The target was a HEPN domain-containing protein from Thermococcaceae.

Target sequence: MKRAEVFWSAGEYMMKQGYYDIAAFNFEQAVQLRLKAILLELTGDVLKTHSIRTLLDAIGEALGRREEVRKFIREHRNDIKALEDTYVETRYEAVVYKDYDAEAIRKSAKLILDFVEEFVRKNGEHSKVANQEDEKEVSDDKELPQVSSSDKGGM

Starting binder sequence: SEENSNPIVIIIIKPKRKGLYQVFILQYDKKKKDWKQIRKGKYTKKEMKKLVKKTLKKYPKADILTMNGEDLQ

Structure prediction before any mutation:
């Protein structure tokens, strides 16, 4: 089970236990971990940033499709800001989270993860076609399960 | 052995001021596809560091998440 999936699943557990700040923290961390893992796989380096916008932009640049990512960032700027605010709030402030706050963060986090998983998946299909797939298989392996092991809604 | 491969997450909540650290240790049961809380408590900084060290000896791949603070060296 990949680290981002571990943190997401733990977040859902803490949500059910009523620890909404911990749940929101876990959902935000799952996003950062997945974006950093993708970027590491693409470039061999890890950016030392917690900015979700910066990580997304870097992934888009690494894949030569930066404008698609920038369009997503503009269209969903409020979701991205909510996650970046959550990072600060859960690490440095004593903000009280209610169930609806954690649920909102989960939805924003899922939106971003669904985008980046599909974005990377499409690029893999592009690369296979463009490369004529002379090599194979190596590890077509880890198509991550999407981040969600839970239903939306009532989580 | 299989339990040793189950994911472990250690969640550490730093006190805003001098005080106790809240610690949760969660284990994912792959067979049940669900989490269980194997520890929850409040600890001094010294006790918390000892607990984390002991936990990492048993579960070397445990992930550590720290809230409300920075580095817990």
């Amino acid at each position: 089970m990949k680290r981002a999936e571990v943190f997401w699943s733990a977040g859902e557990y803490m949500m059910k236990q009523g620890y909404y700040d911990i749940a929101a923290f876990n959902f935000e961390q799952a996003v950062q971990l997945r974006l950093k893992a993708i970027l590491l796989e693409l470039t061999g380096d890890v950016l030392k940033t917690h900015s979700i916008r910066t990580l997304l932009d870097a992934i888009g640049e690494a894949l030569g499709r930066r404008e698609e990512v920038r369009k997503f960032i503009r269209e969903h700027r409020n979701d991205i800001k909510a996650l970046e605010d959550t990072y600060v709030e859960t690490r440095y402030e004593a903000v009280v989270y209610k169930d609806y706050d954690a649920e909102a963060i989960r939805k924003s986090a899922k939106l971003i993860l669904d985008f980046v998983e599909e974005f990377v998946r499409k690029n893999g299909e592009h690369s296979k076609v463009a490369n004529q797939e002379d090599e194979k298989e190596v590890s077509d392996d880890k198509e991550l399960p999407q981040v969600s092991s839970s239903d939306k809604g009532g989580m | 052995s299989e339990e040793n491969s189950n994911p472990i997450v250690i969640i550490i909540i730093k006190p805003k001021r001098k005080g106790l650290y809240q610690v949760f240790i969660l284990q994912y049961d792959k067979k049940k596809k669900d989490w269980k809380q194997i520890r929850k408590g409040k600890y001094t900084k010294k006790e918390m560091k000892k607990l984390v060290k002991k936990t990492l000896k048993k579960y070397p791949k445990a992930d550590i998440l720290t809230m409300n603070g920075e580095d817990l060296q």

Every structure and every effect on binding described here was predicted by computation, and none was measured.

## Mutant 1: M67I

We begin with M67I, in a binder loop, which was predicted to be damaging. The methionine had lain against target D21, I22 and F25, and isoleucine kept I22 and F25 but lost D21. Next door, binder N68 and G69 lost their backbone hydrogen bonds to target R91, although binder K16 picked up target E93. A shorter, branched side chain probably fitted this surface less well than flexible methionine. The starting design remained our reference, the best design so far.

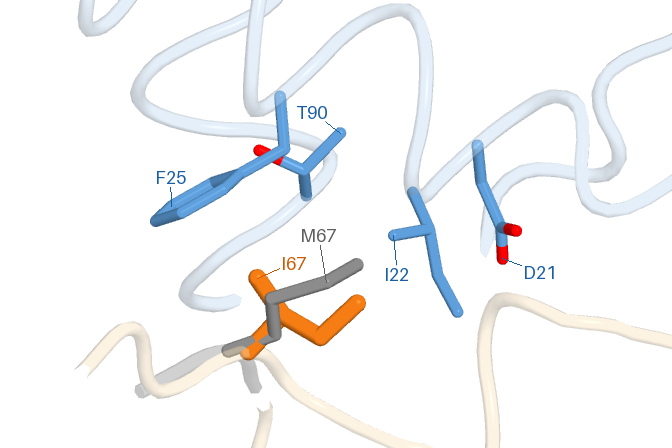
M67I beside target D21, I22, F25 and T90, with the old side chain in gray, the new one in orange and target residues in blue. The close-ups each come from a single predicted structure, whose polar contacts are dashed; the text follows the consensus of the predictions, so the two can differ.

## Mutant 2: I13V

With I13V, in the binder's first strand, predicted binding was stronger. Valine is one carbon smaller than isoleucine, yet it still rested on target I22, and binder K16 gained a contact with target E93. Perhaps the smaller group let the strand settle more comfortably, though the contacts said little about why. This mutant became the reference.

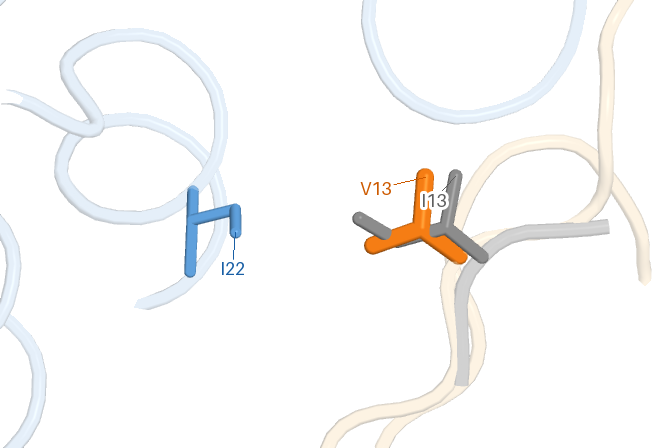
I13V shown with target I22.

## Mutant 3: I11V

Two positions earlier on that strand, I11V was predicted to be severely damaging. Here too, both side chains touched target I22, but this time binder K16 lost its packing on target E93 and its hydrogen bond to that residue's backbone. The extra carbon may have helped hold the strand in place. Notice that the same substitution had opposite effects at neighbouring sites. I11 stayed.

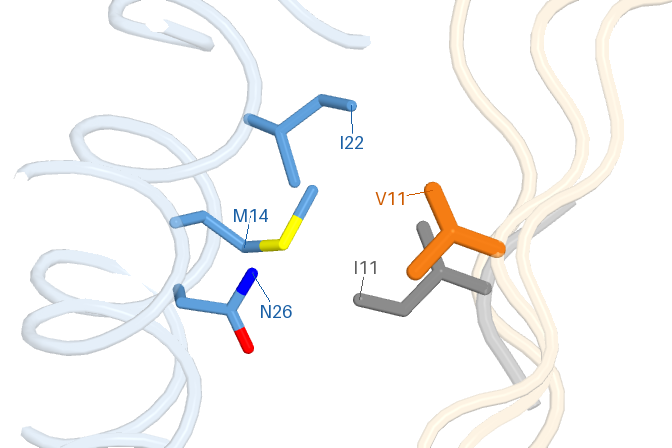
I11V among target M14, I22 and N26.

## Mutant 4: D63L

In the binder's fourth strand, D63L was predicted to be tolerated. Aspartate had formed a salt bridge with target R3 and packed against R3 and F7. Leucine gave up the charge pairing, kept the packing and reached target V6, while binder L65 added target Q29. The added nonpolar contact plausibly made up for the salt bridge. With no clear gain, the reference was unchanged.

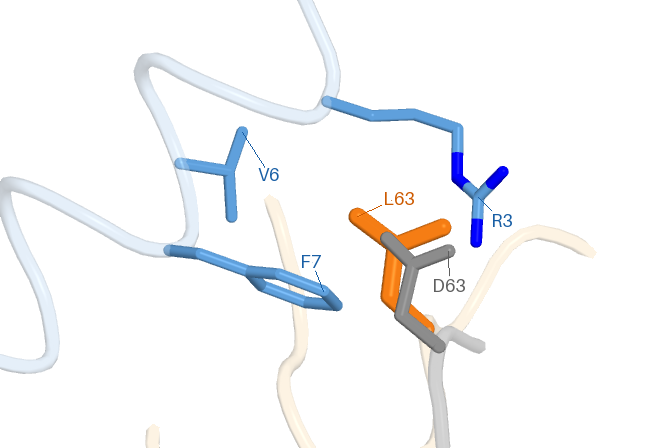
D63L next to target R3, V6 and F7.

## Mutant 5: N68G

The modelled interface improved with N68G, in the loop after that strand. Asparagine had packed against target R91, and its backbone had been hydrogen-bonded to that of target T90. Glycine only grazed the two, while binder I11 gained target M14. How could losing contacts help? Glycine allows backbone angles that other residues find costly, so it may have relieved strain or crowding. The edit joined I13V in the reference.

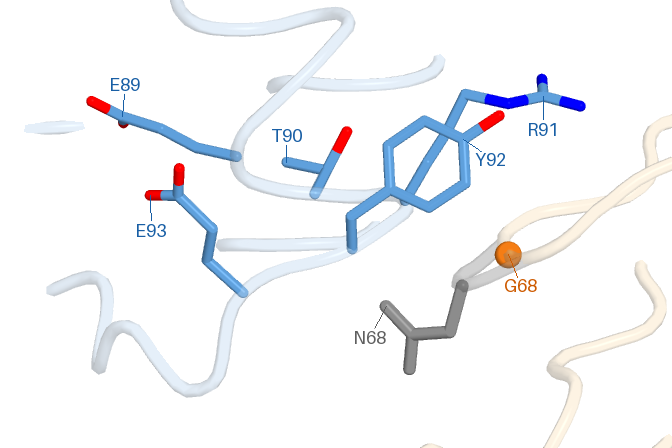
N68G alongside target E89, T90, R91, Y92 and E93.

## Mutant 6: D63L with G68 present

On this new reference, D63L again left predicted binding about the same. Leucine once more traded the salt bridge to target R3 for a contact with target V6, and still packed on R3 and F7. A site where an arginine sits beside nonpolar residues could apparently be served by either chemistry. D63 was retained.

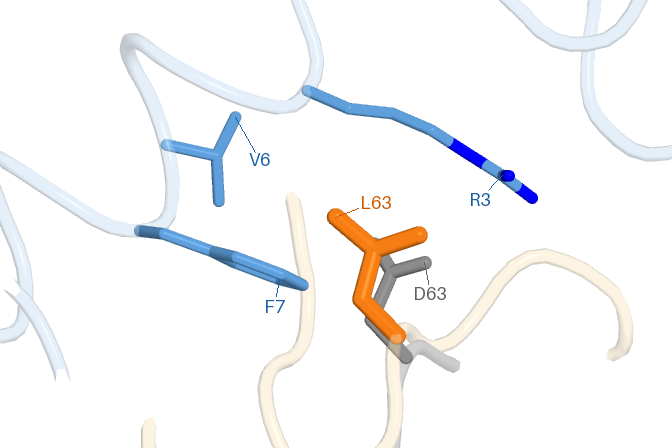
D63L with target R3, V6 and F7, in the binder carrying G68.

## Mutant 7: T66V

T66V, in the fourth strand, was neutral by the score. Threonine had only brushed target F25 and R91, and valine only brushed F25. The two side chains have nearly the same shape, so the result suggested that the hydroxyl contributed little. The edit was not carried forward.

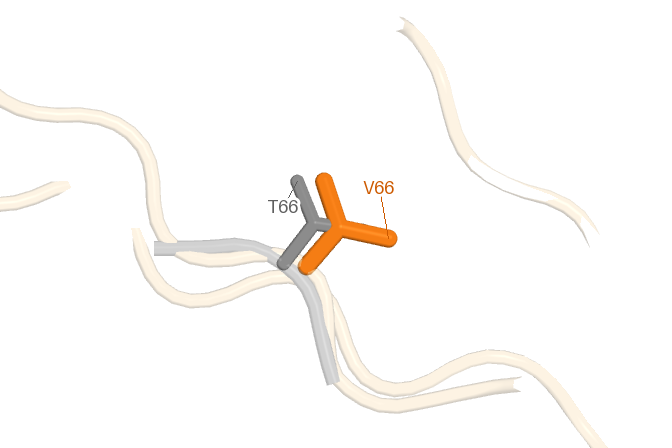
T66V, with no target residue near enough to be drawn.

## Mutant 8: S5A

Near the binder's N-terminus, S5A was expected neither to help nor to hurt. This loop position had no lasting contact with the target as serine or as alanine, so there was presumably little to gain or lose. The reference kept its serine.

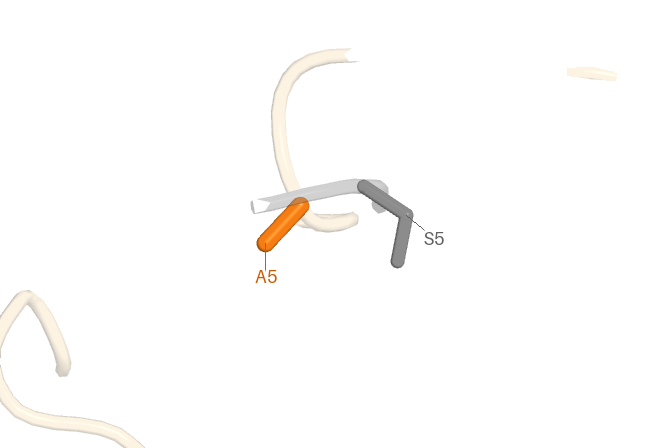
S5A, with no target residue in drawing range.

## Mutant 9: Q22E

Q22E, in the binder's second strand, was predicted to be advantageous. Glutamine had scarcely met target Y19, and glutamate made no steady contact at all, but the binder shifted on the target. Binder I11 left target M14 and I22, and binder V13 left I22 as well. In their place, binder I8 met target M1, and binder I10 met target V6 and F7.

The first strand was now presenting a different set of side chains. The gain may have come from this new packing, although the contacts did not reveal how the added charge brought it about. This mutant became the reference.

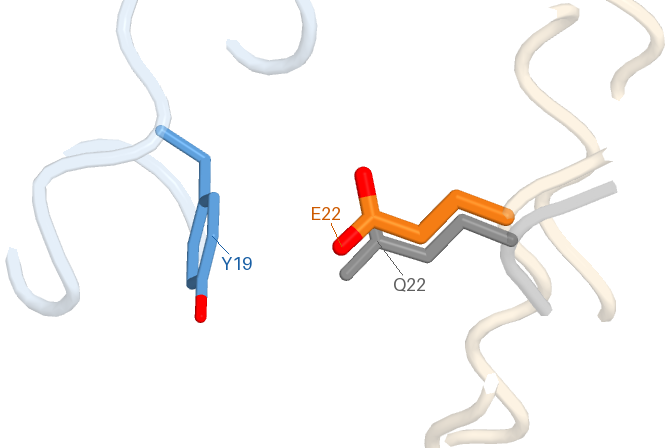
Q22E near target Y19.

## Mutant 10: M67E

Back in the loop, M67E gave weaker predicted binding. In the new pose, methionine had packed on target I22, F25 and T90. Glutamate kept F25, reached target Y87 and R91, and formed a salt bridge with R91, while binder K14 met target T90. But position 67 no longer touched I22 or T90, and a charge pair was apparently poor compensation for methionine's nonpolar fit. M67 stayed.

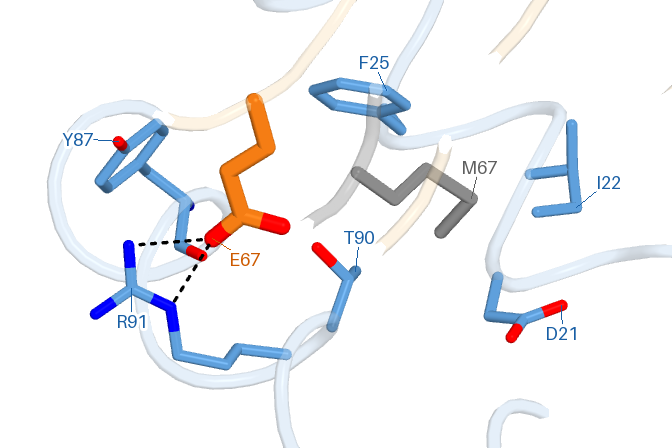
M67E amid target D21, I22, F25, Y87, T90 and R91.

## Mutant 11: P15S

The modelled interface deteriorated sharply with P15S, in the first strand. Proline had made only glancing contact with target R91 and E93, and serine made none that lasted. Yet the pose moved: binder I8 and I10 lost target M1, V6 and F7, binder I11 and V13 returned to target I22, and binder M67 regained target D21. Proline restricts the backbone, and that stiffness may have supported the newer arrangement. We kept the reference.

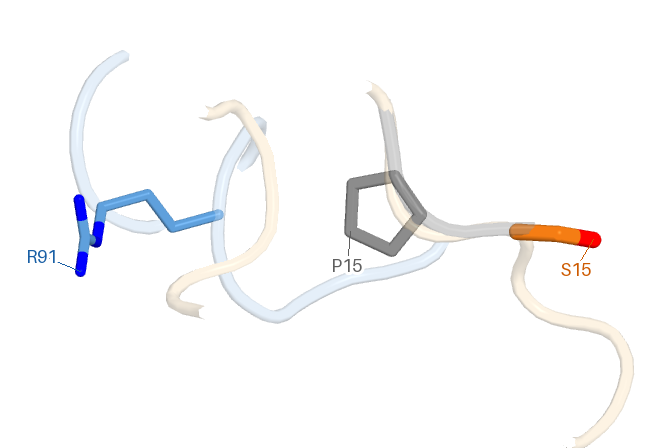
P15S shown with target R91.

## Mutant 12: F24K

F24K, in the second strand, was far inferior by the score. The phenylalanine ring had sat against target M14, Y19 and I22. Lysine still touched Y19 and I22, and even hydrogen-bonded to Y19, but it lost M14. Binder I10 also lost target V6, and binder K40 stopped packing on Y19. New contacts from binder T66 to the backbone of target R91 and from binder M67 to target D21 did not make up the difference. A thin, charged chain was probably a poor substitute for a broad ring on this hydrophobic patch, and F24 remained.

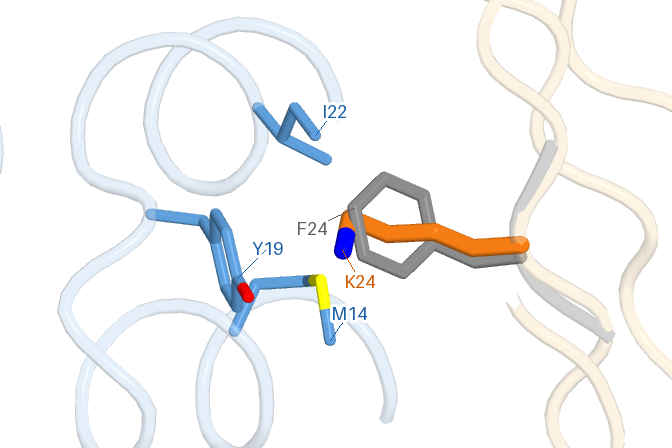
F24K against target M14, Y19 and I22.

## Mutant 13: M67S

M67S was expected to hurt. Serine touched target F25 and R91 but let go of I22 and T90. Binder K14 gained packing on target D21 and a hydrogen bond to the backbone of target T90, which was not enough. Branched, acidic and small polar replacements had now all fallen short, suggesting that both methionine's reach and its nonpolar character mattered. The reference stood.

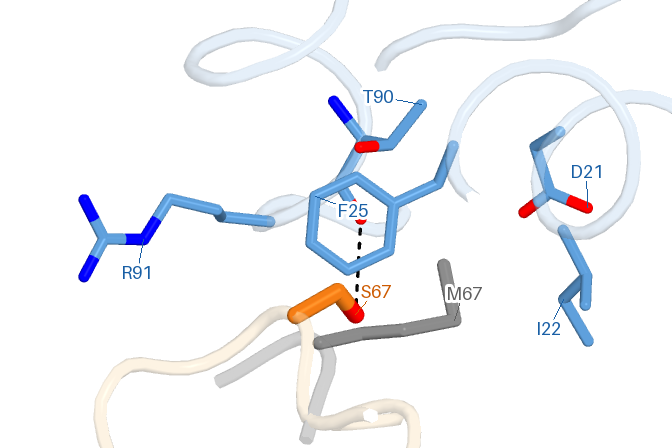
M67S with target D21, I22, F25, T90 and R91.

## Mutant 14: I12W

Predicted binding was much weaker with I12W, in the first strand. Isoleucine had packed on target I22. Tryptophan added target A10, M14 and N26, including a hydrogen bond to N26. Now look at its neighbours: binder I8 lost target M1, binder I10 lost target A10, and binder K14 lost target I22. The bulky ring seemed to make its own contacts at the expense of the rest of the strand. I12 was kept.

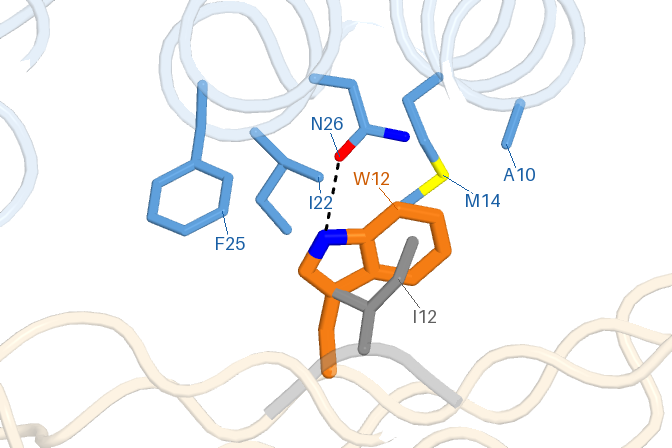
I12W surrounded by target A10, M14, I22, F25 and N26.

## Mutant 15: L65F

L65F, in the fourth strand, was predicted to be damaging. Leucine had fitted against target F7, F25 and N26, whereas phenylalanine kept the two aromatic partners and lost N26. Another ring might seem a natural match for those partners, but its flat, rigid shape probably suited the space less well. The reference kept L65.

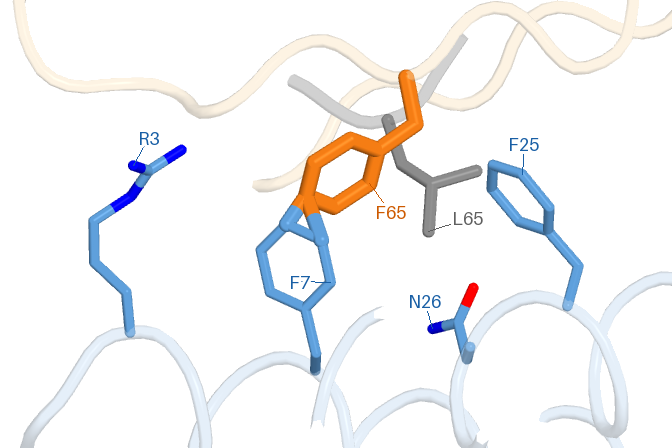
L65F beside target R3, F7, F25 and N26.

## Mutant 16: K40F

In the binder's third strand, K40F proved inferior by the score. Lysine had packed on target Y19 and hydrogen-bonded to it, and phenylalanine held no steady contact. The pose also shifted, with binder I8 and I10 leaving target M1, V6 and F7, binder I11 returning to target M14 and I22, and binder V13 returning to I22. The penalty may have reflected this rearrangement more than the local loss. The edit was dropped.

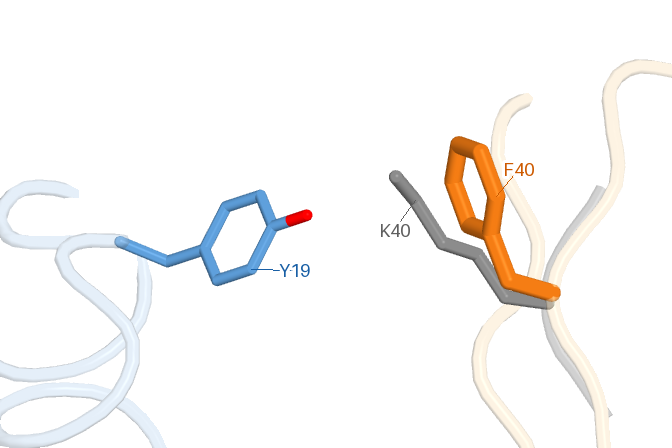
K40F near target Y19.

## Mutant 17: G68Y

G68Y was expected to hurt badly. Glycine had just grazed target R91, and the much larger tyrosine did no more than graze R91 and Y92. Again binder I8 and I10 came away from target M1, V6 and F7, while binder I11 and V13 moved onto target I22 and binder M67 onto target D21. Together with N68G, this suggested that the loop benefited from glycine's small size or backbone freedom. G68 stayed.

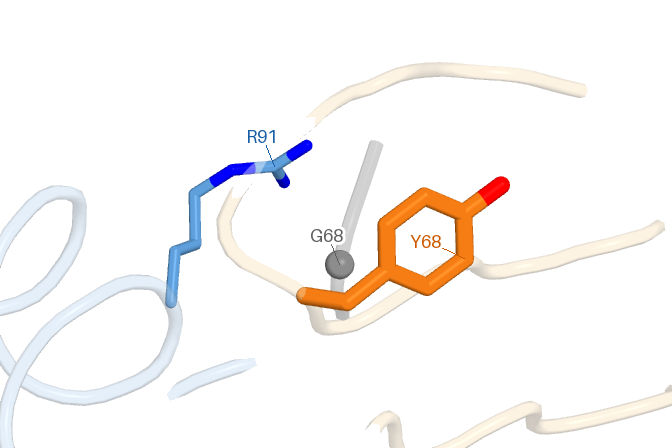
G68Y next to target R91.

## Mutant 18: K36Q

K36Q, in the third strand, was predicted to be tolerated. Lysine and glutamine each made only marginal contact with target Y13, so the positive charge seemed to matter little at this edge of the interface. The reference did not change.

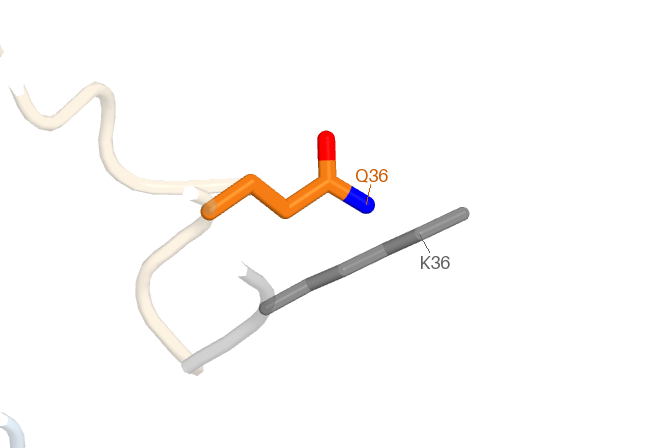
K36Q, with no target residue close enough to appear.

## Mutant 19: K40V

With K40V, the modelled interface neither improved nor deteriorated appreciably. Valine lost both the hydrogen bond and the packing with target Y19, but binder Q37 gained both kinds of contact with target Y13, perhaps compensating. Unlike phenylalanine, valine caused no shift in pose. The lysine's link to Y19 therefore looked dispensable, although the edit offered no gain and was not adopted.

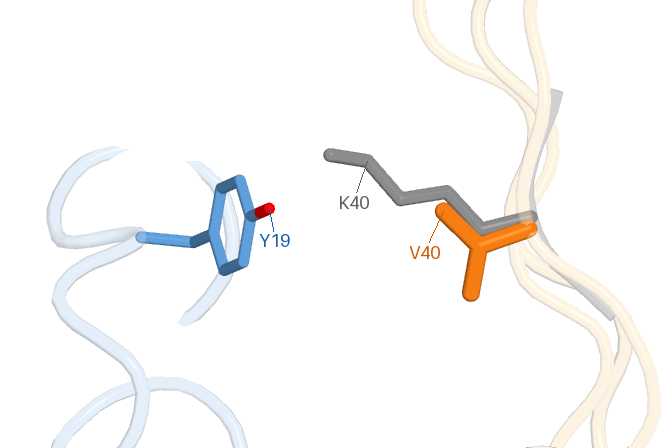
K40V shown with target Y19.

## What this target wants from a binder

The best design was I13V/N68G/Q22E, which was far superior to the start by the score and had a confidently predicted interface.

Final binder sequence: SEENSNPIVIIIVKPKRKGLYEVFILQYDKKKKDWKQIRKGKYTKKEMKKLVKKTLKKYPKADILTMGGEDLQ

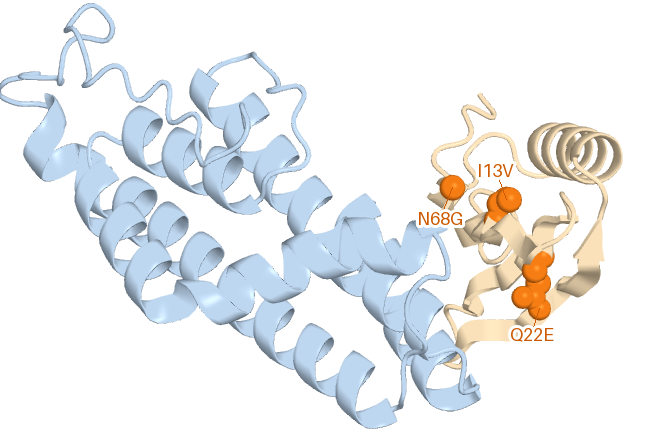
The final complex, with the target in pale blue, the binder in pale orange and the side chains that differ from the start as orange spheres.

The predictions favored closely fitted nonpolar side chains across the target's helical surface. On the binder, that meant an aromatic ring at 24 against target M14, Y19 and I22, and isoleucine at 12 against target I22. It also meant leucine at 65 against target F7, F25 and N26, and flexible methionine at 67 against target I22, F25 and T90.

Other parts of the interface were never edited, so their preferences remained untested. Binder I8 and I10 together covered target M1, V6, F7 and A10, while binder L26 and Y28 met target Y13 and M1, respectively. Binder W35 lay along target V6, S9, A10 and Y13 and hydrogen-bonded to S9, and binder K14 formed a salt bridge with target D21.

The polar links that were tested looked more flexible: binder D63, paired with target R3, could become leucine, and binder K40, bonded to target Y19, could become valine. Among binder positions with little direct contact, the predictions favored glycine at 68, proline at 15 and glutamate at 22, probably through backbone shape or pose. In the earlier pose they also preferred valine at 13 and isoleucine at 11.

They disfavored large rings at binder positions 12, 40, 65 and 68, and charged or small polar replacements for the nonpolar residues at 24 and 67. A new hydrogen bond or salt bridge did not pay, in these models, when it came at the cost of the surrounding packing.